Client: How does a small protein grip a site made of strand backbone, prolines, aromatic rings and long charged side chains? My target is a SAM-dependent methyltransferase from Geothrix, or possibly one domain of it, and I have a 65-residue minibinder.

Target: MTGHTPETLADPSRPPSVAFTLRPIGIVHQAPKKPVRPPKYFAPIQRATLELFRPYLPGLAGLYEGVELWVVTCHAPSGQVPADAWQGGDGVPGVFATTTVERPNPIEFLRARLVDIDRERGLLQVVGLDVEEGAALLDIRLATSPHHRLTRPGE

Starting binder: GLDDFDVNEDQTYGDGILLYSLATGQYYRLSLPENFDKMSPEERRELIEYYAREQKEAEEAAAQQ

Backbone model:
């Protein structure tokens, strides 16, 4: 007769207690930004270095200069953000309709071009990536880009 | 001249090509004119060398201020 309790096992005001552990595979280092000067012909592009931790270096096999990557980063370790920080209202969109890094899981994924790779040291130079210095690198993936022609002509 | 830049005309980036300054370590995009695809390889090289020289002079002038 007593298979039921007055209280459910879940508190509806509390999110599920499932947690996933993600291990950073590296760190993002932003190149120093110089004082802005109007370029005459060459538009500057932000450069960053992806430093991979040693256990992950074998995963670089098959990457080469010129490929496009999806780079997945996590902003600084999550601090407590007020629960209402993500709400929309009064003409302000909710967080899921934005690209802000101040979100429940502060993950960003951005396109970047691989311009140099040092496989022995695990250092990848990429352009077009503008994230906070020291961001944790969670993953890199080859983008399904129309740049299938990064191989040499005639192959 | 282009001695200060690493250029691969086959590496497109957006509407242009990617350049790397050996002197500053800075990457740039050079937007290309619409007729670039119709130029000979020598004309393309000469155009890029012209832009690189003008950009280098502009950077040097800015650094002297």
């Amino acid at each position: 007769m007593t298979g039921h309790t007055p209280e459910t096992l879940a508190d509806p005001s509390r999110p599920p207690s499932v947690a996933f552990t993600l291990r950073p595979i590296g760190i993002v280092h932003q190149a120093p930004k110089k004082p802005v000067r109007p370029p005459k012909y060459f538009a500057p592009i932000q450069r960053a270095t992806l430093e991979l931790f040693r256990p992950y270096l074998p995963g670089l096999a098959g990457l080469y200069e010129g490929v496009e990557l999806w780079v997945v980063t996590c902003h600084a370790p999550s601090g407590q953000v007020p629960a209402d920080a993500w709400q929309g209202g009064d003409g302000v969109p909710g967080v899921f309709a934005t690209t802000t890094v101040e979100r429940p899981n502060p993950i960003e994924f951005l396109r970047a071009r691989l311009v140099d790779i040092d496989r022995e040291r695990g250092l990848l130079q990429v352009v077009g990536l503008d994230v906070e210095e020291g961001a944790a690198l969670l993953d890199i993936r080859l983008a399904t880009s129309p740049h299938h022609r990064l191989t040499r002509p005639g192959e | 001249g282009l001695d200060d830049f690493d250029v691969n005309e086959d590496q497109t980036y957006g509407d242009g090509i990617l350049l790397y300054s050996l002197a500053t370590g800075q990457y740039y995009r050079l937007s290309l004119p619409e007729n670039f695809d119709k130029m000979s390889p020598e004309e393309r090289r000469e155009l890029i060398e012209y832009y690189a020289r003008e950009q280098k002079e502009a950077e040097e002038a800015a650094a002297q201020q």

Consultant: It has to satisfy backbone hydrogen bonds while covering nonpolar surface. All structures and binding effects here come from computation, not measurement. In the starting model, the binder's second strand pairs with the target through the backbones of Y27 and R29, while its first strand and helix help surround target F42. Each candidate is compared with the parent, the best design up to that point.

Client: What does T12L do, in a binder loop?

Consultant: It is predicted to be neutral, so the parent stays. Both residues hydrogen-bond to target R113 through the backbone, which probably makes the side chain secondary. Binder Q11 gains a contact with target L150, to no evident benefit.

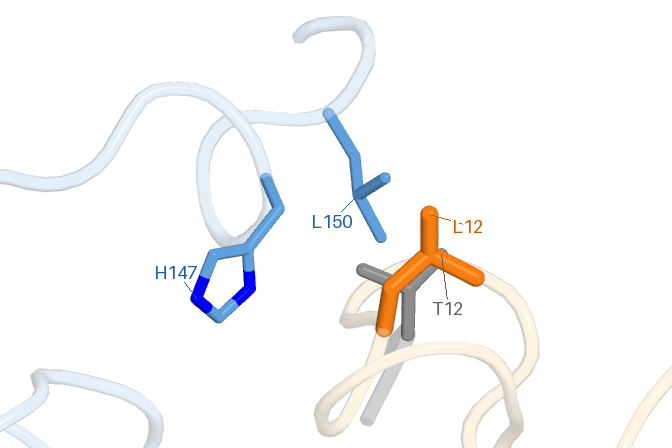
T12L near target H147 and L150, with the old side chain gray, the new one orange and target residues blue. Here and below, any dashes link polar atoms that lie close in one sampled model; the description keeps to bonds found in a majority of the models.

Client: And D37S, in another loop?

Consultant: Predicted binding hardly changes, and the mutation is not kept. Neither aspartate nor serine touches the target steadily, so removing this charge seems to matter little.

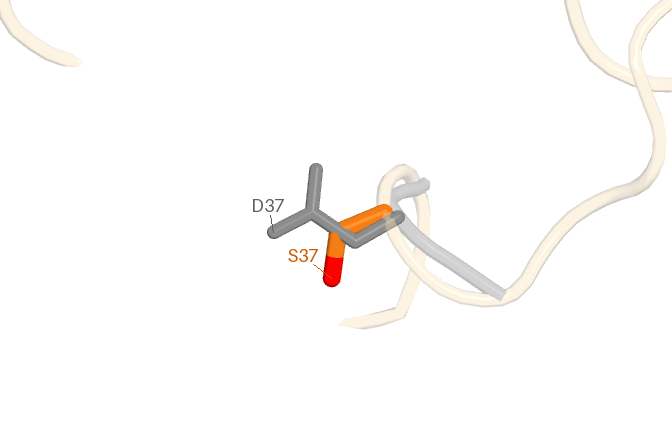
D37S, with the old binder laid onto the new pose and no target residue close enough to draw.

Client: What about A52G, in the helix?

Consultant: This too is predicted to be neutral, leaving the parent in place. Alanine rests against target F42, whereas glycine only grazes it, and binder Y51 loses its contact with that ring. These contacts appear dispensable.

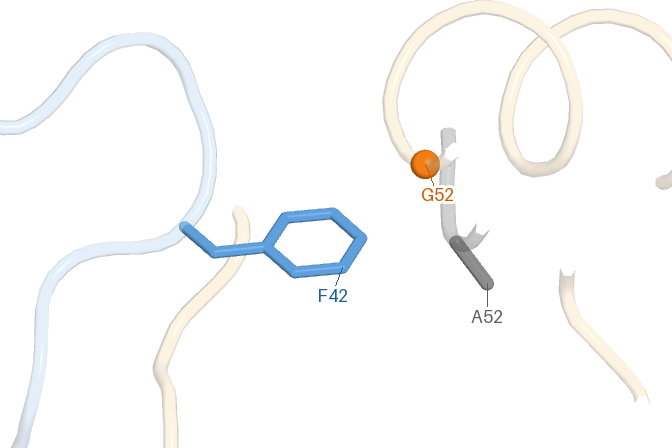
A52G beside target F42.

Client: How does Y28D fare, in the second strand?

Consultant: It is predicted to impair binding and is dropped. The tyrosine lies across target F42, A43 and P44, while the aspartate candidate has no reliable bound arrangement. A short, charged side chain is probably a poor cover for that nonpolar patch.

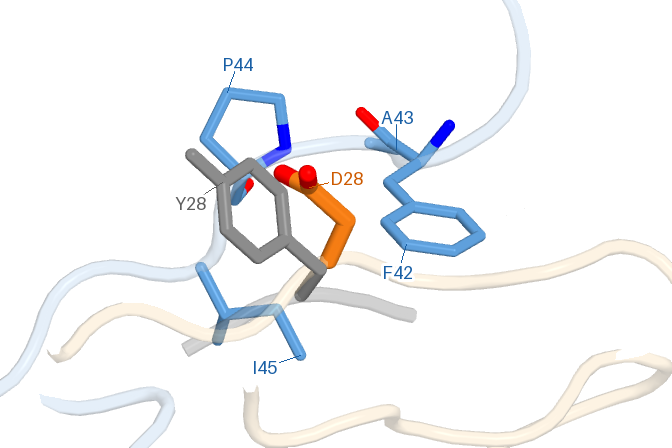
Y28D laid onto the earlier design's pose, with target F42, A43, P44 and I45.

Client: And next door, R29F?

Consultant: The modelled interface deteriorates, so arginine stays. R29 pairs with the backbone of target A43 and leans on I45. With phenylalanine, the binder cannot be placed confidently. A rigid ring may fit less well than a flexible chain, though that is an inference.

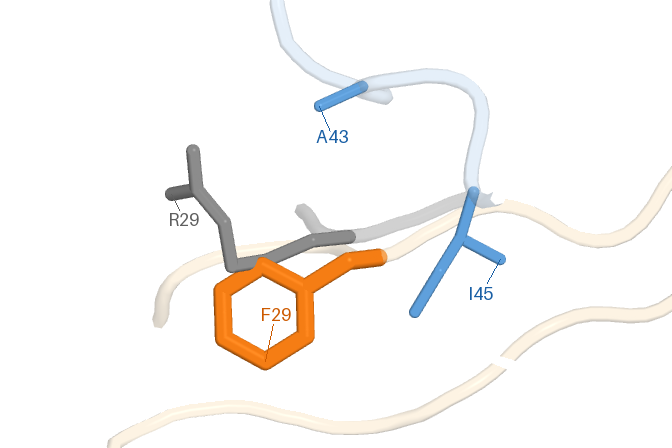
R29F with target A43 and I45.

Client: What happens with Y28I?

Consultant: It is predicted to be deleterious and is set aside. The pose becomes uncertain, so nonpolar character alone seems insufficient to replace the tyrosine on target F42, A43 and P44.

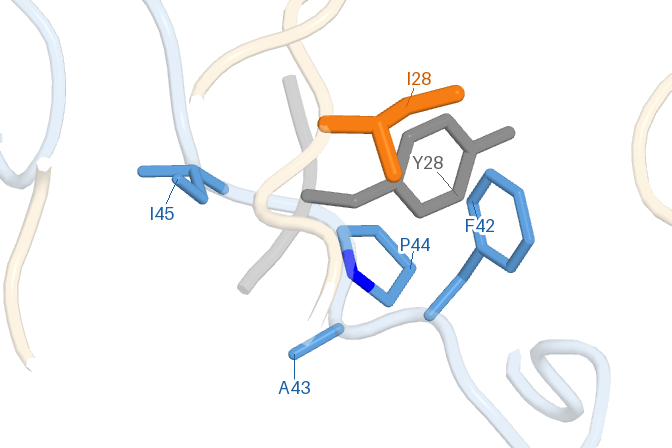
Y28I with target F42, A43, P44 and I45.

Client: And L30E, further along that strand?

Consultant: This is predicted to destabilize the complex, and leucine stays. L30 nestles against target Y41 and F42, while the glutamate candidate has no dependable pose. Burying a carboxylate beside those rings would probably cost favorable interactions with water.

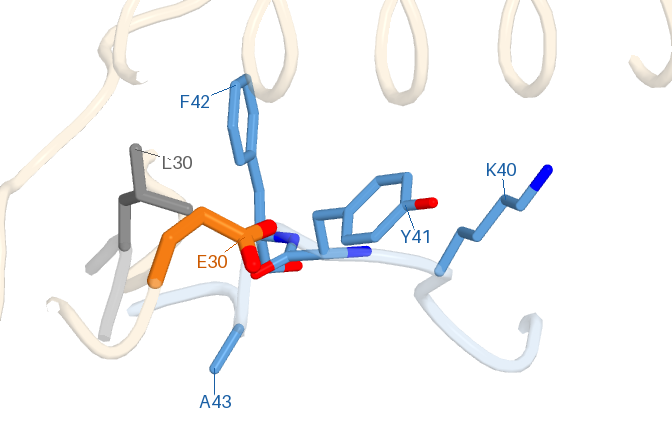
L30E laid onto the earlier design's pose, with target K40, Y41, F42 and A43.

Client: What does Y51F do in the helix?

Consultant: The modelled interface is about as good as before, so the parent is unchanged. Both rings contact target Y41 and F42, suggesting that the hydroxyl contributes little.

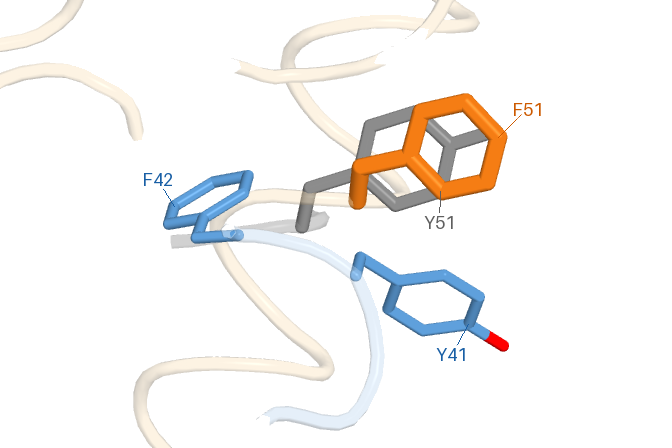
Y51F with target Y41 and F42.

Client: How about L19I, in the first strand?

Consultant: It is predicted to improve binding, and this candidate becomes the parent. Both isomers touch target F42, so the contacts do not explain the gain. Isoleucine's preference for strands, or a better fit to the ring, may contribute.

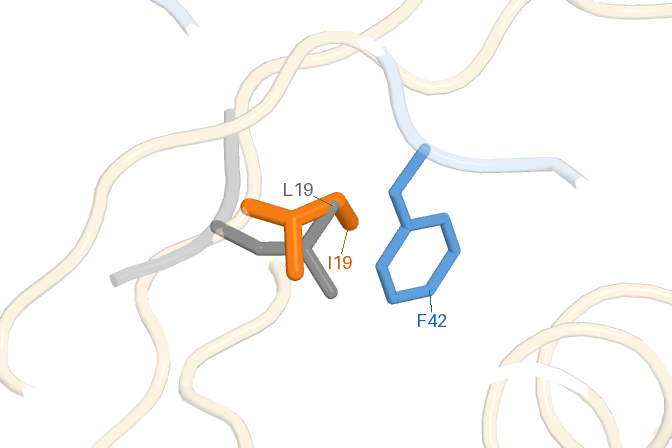
L19I beside target F42.

Client: On that parent, what does Y28L do?

Consultant: It is predicted to impair binding and is not kept. Leucine still reaches target F42, A43 and P44, just as tyrosine does. Touching the same residues is apparently not enough, and a broad, flat ring may cover them better.

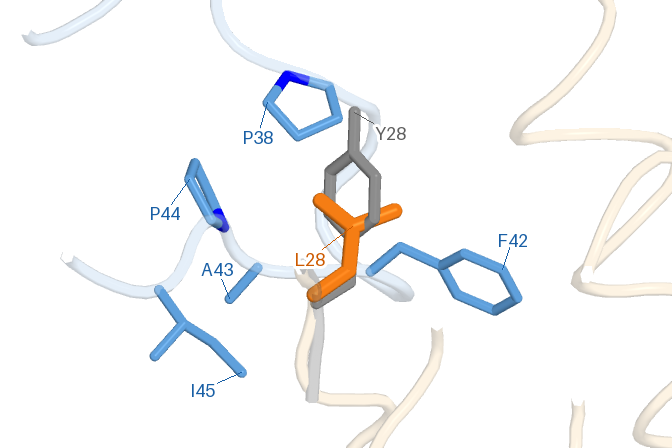
Y28L with target P38, F42, A43, P44 and I45.

Client: And Y28V?

Consultant: The modelled interface deteriorates, and tyrosine remains. No trustworthy pose emerges. Valine suits strands but is probably too small to span the patch from target F42 to P44.

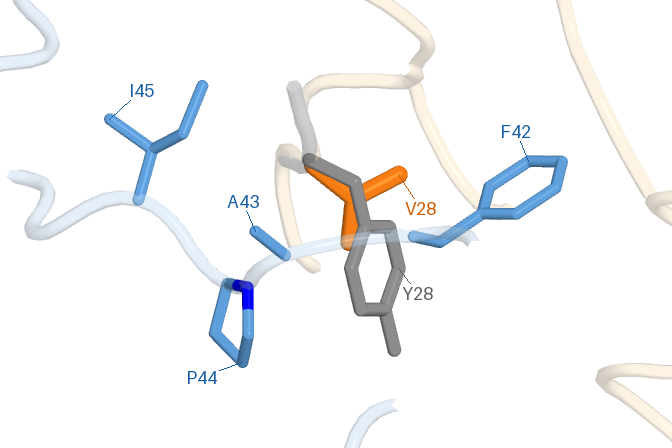
Y28V with target F42, A43, P44 and I45.

Client: What if Y28M, L30Y and E54W come together?

Consultant: The combination is predicted to be strongly deleterious and is discarded. In the parent, Y28 and L30 cover target F42 and its neighbors, while helix residue E54 forms a salt bridge with target K40 and touches Y41. Tryptophan cannot make that salt bridge, and the candidate has no reliable pose, but the loss cannot be assigned to any one mutation.

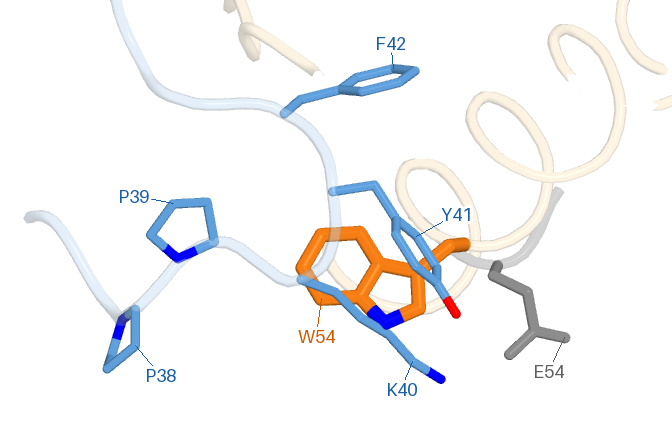
E54W laid onto the earlier design's pose, with target P38, P39, K40, Y41 and F42.

Client: What about N8D, in a loop?

Consultant: It is predicted to be neutral and is not adopted here. Neither residue has a lasting contact with the target, so the added charge has no obvious partner.

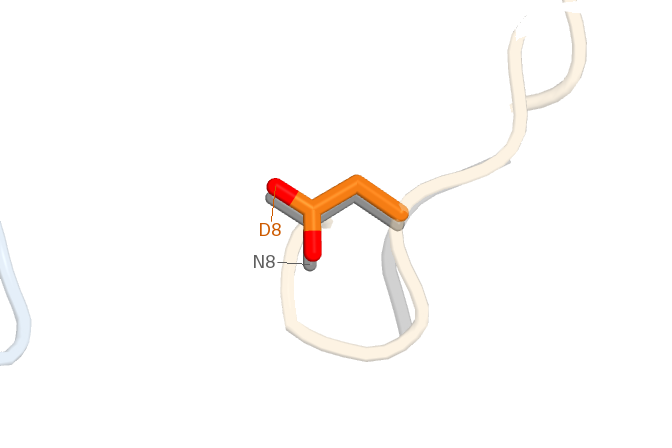
N8D, with no target residue close enough to draw.

Client: How does R29Q compare with the parent?

Consultant: Predicted binding is about the same, so arginine stays. Glutamine preserves both the backbone bond to target A43 and the contact with I45. The positive charge seems unnecessary, and both tolerated residues are flexible and polar, unlike phenylalanine.

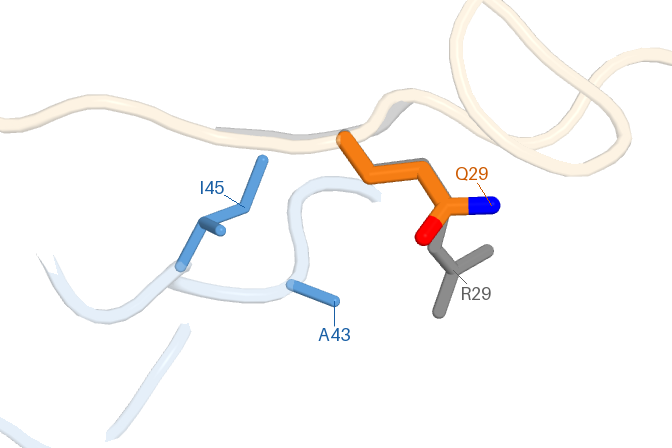
R29Q with target A43 and I45.

Client: And Y51W?

Consultant: That is predicted to destabilize the complex and is dropped. In this parent, Y51 touches only target Y41, whereas tryptophan also reaches F42. The extra contact does not account for a loss, but the larger ring may crowd a space that accepts tyrosine or phenylalanine.

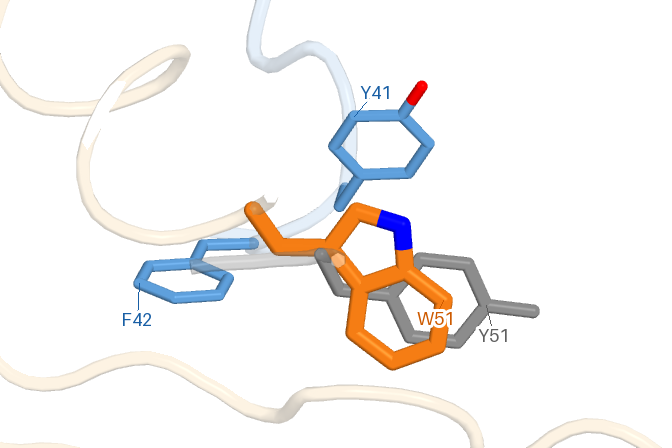
Y51W with target Y41 and F42.

Client: What does L30F do?

Consultant: It is predicted to impair binding, so leucine is retained. Its packing against target Y41 and F42 gives way to an uncertain pose. Since glutamate also fares poorly, this position seems to need both nonpolar character and a particular size or shape.

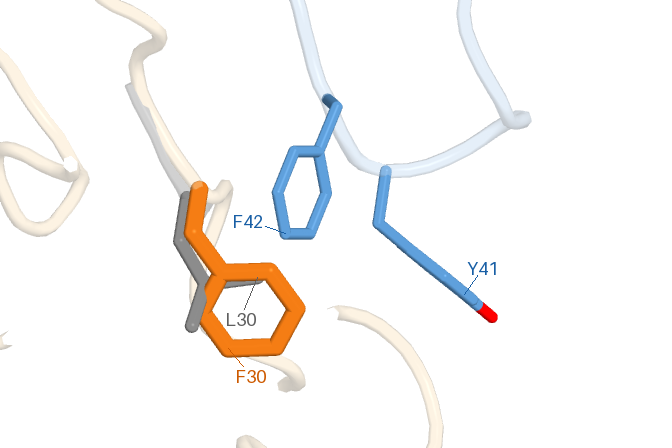
L30F with target Y41 and F42.

Client: And Y27L, in the second strand?

Consultant: The modelled interface deteriorates sharply, and the parent stands. Y27 pairs with the backbone of target I45 and lays its ring against R47, V115 and V127. With leucine, the binder has no convincing placement. Leucine could form the same backbone bond, so the loss probably lies in the side chain, whose flat face can cover valines and rest along an arginine.

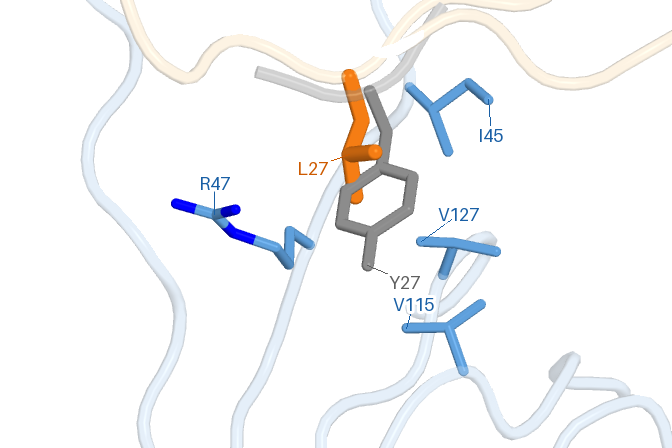
Y27L with target I45, R47, V115 and V127.

Client: What about N8D, I19F and Y20R together?

Consultant: They are predicted to improve binding greatly, and all pass into the new parent. F19 contacts target F42 as isoleucine did, while positions 8 and 20 have no steady target contact before or after. Elsewhere, binder S31 gains a backbone hydrogen bond with target Y41, extending the strand pairing, and Y28 reaches target P38. Binder E54 shifts from target Y41 to P39, and binder F5 leaves F42.

Ring-on-ring packing at position 19 is a plausible cause, but neither I19F nor Y20R appears alone. N8D is predicted to be neutral by itself, so the credit stays with the combination.

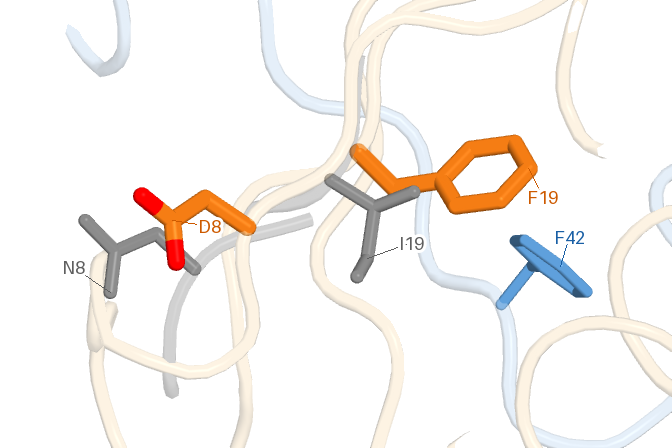
I19F and N8D, with target F42.

Client: How does A62L fare, near the end of the helix?

Consultant: It is predicted to be beneficial and is carried forward. The parent's alanine sits against target V36, while leucine only brushes P35, V36 and R37. Such light contacts leave the gain largely unexplained, although a longer nonpolar side chain might shelter a little more of that loop.

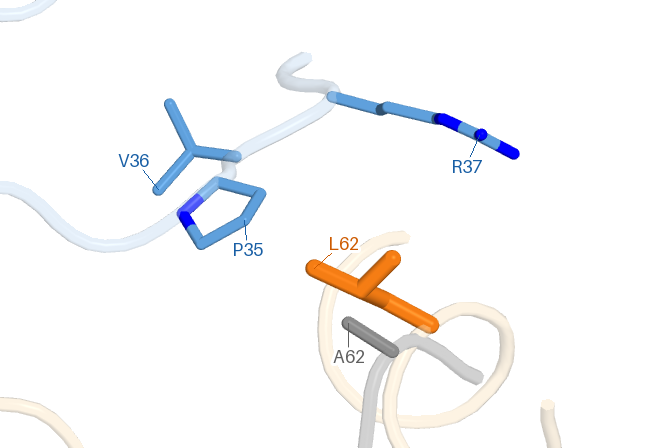
A62L with target P35, V36 and R37.

Client: Which design comes out best overall?

Consultant: The one carrying N8D, L19F, Y20R and A62L relative to the start. It is predicted to bind far better than the starting design, and its interface is modelled with confidence.

Final binder: GLDDFDVDEDQTYGDGILFRSLATGQYYRLSLPENFDKMSPEERRELIEYYAREQKEAEEALAQQ

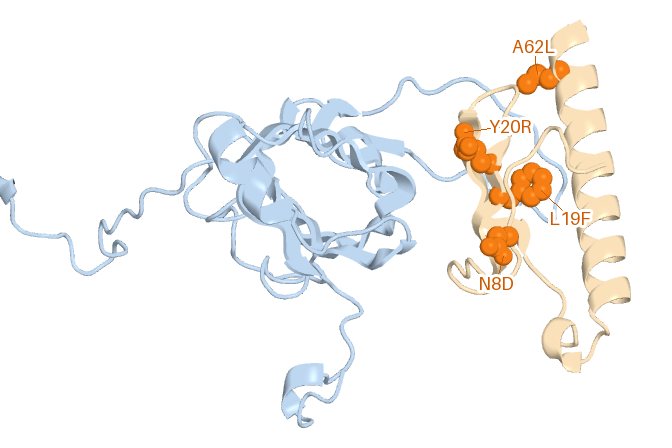
The whole final complex, with the target pale blue, the binder pale orange and side chains that differ from the start as orange spheres.

Client: So what does this target want from a binder?

Consultant: The predictions favor a strand whose backbone pairs with target I45, A43 and Y41, here through binder positions 27, 29 and 31. That strand does best with tyrosine at 27 against target R47, V115 and V127, tyrosine at 28 across P38, F42, A43 and P44, and leucine at 30 against Y41 and F42. Position 29 accepts flexible, polar arginine or glutamine.

Around target F42, the predictions favor a nonpolar residue at binder 19, with isoleucine preferred to leucine and phenylalanine present in the best design. Tyrosine or phenylalanine suits 51, and leucine is preferred to alanine at 62.

They argue against leucine at 27, aliphatic or acidic replacements at 28, phenylalanine at 29 or 30, glutamate at 30 and tryptophan at 51. On this surface, a side chain's shape appears to matter as much as its nonpolar character.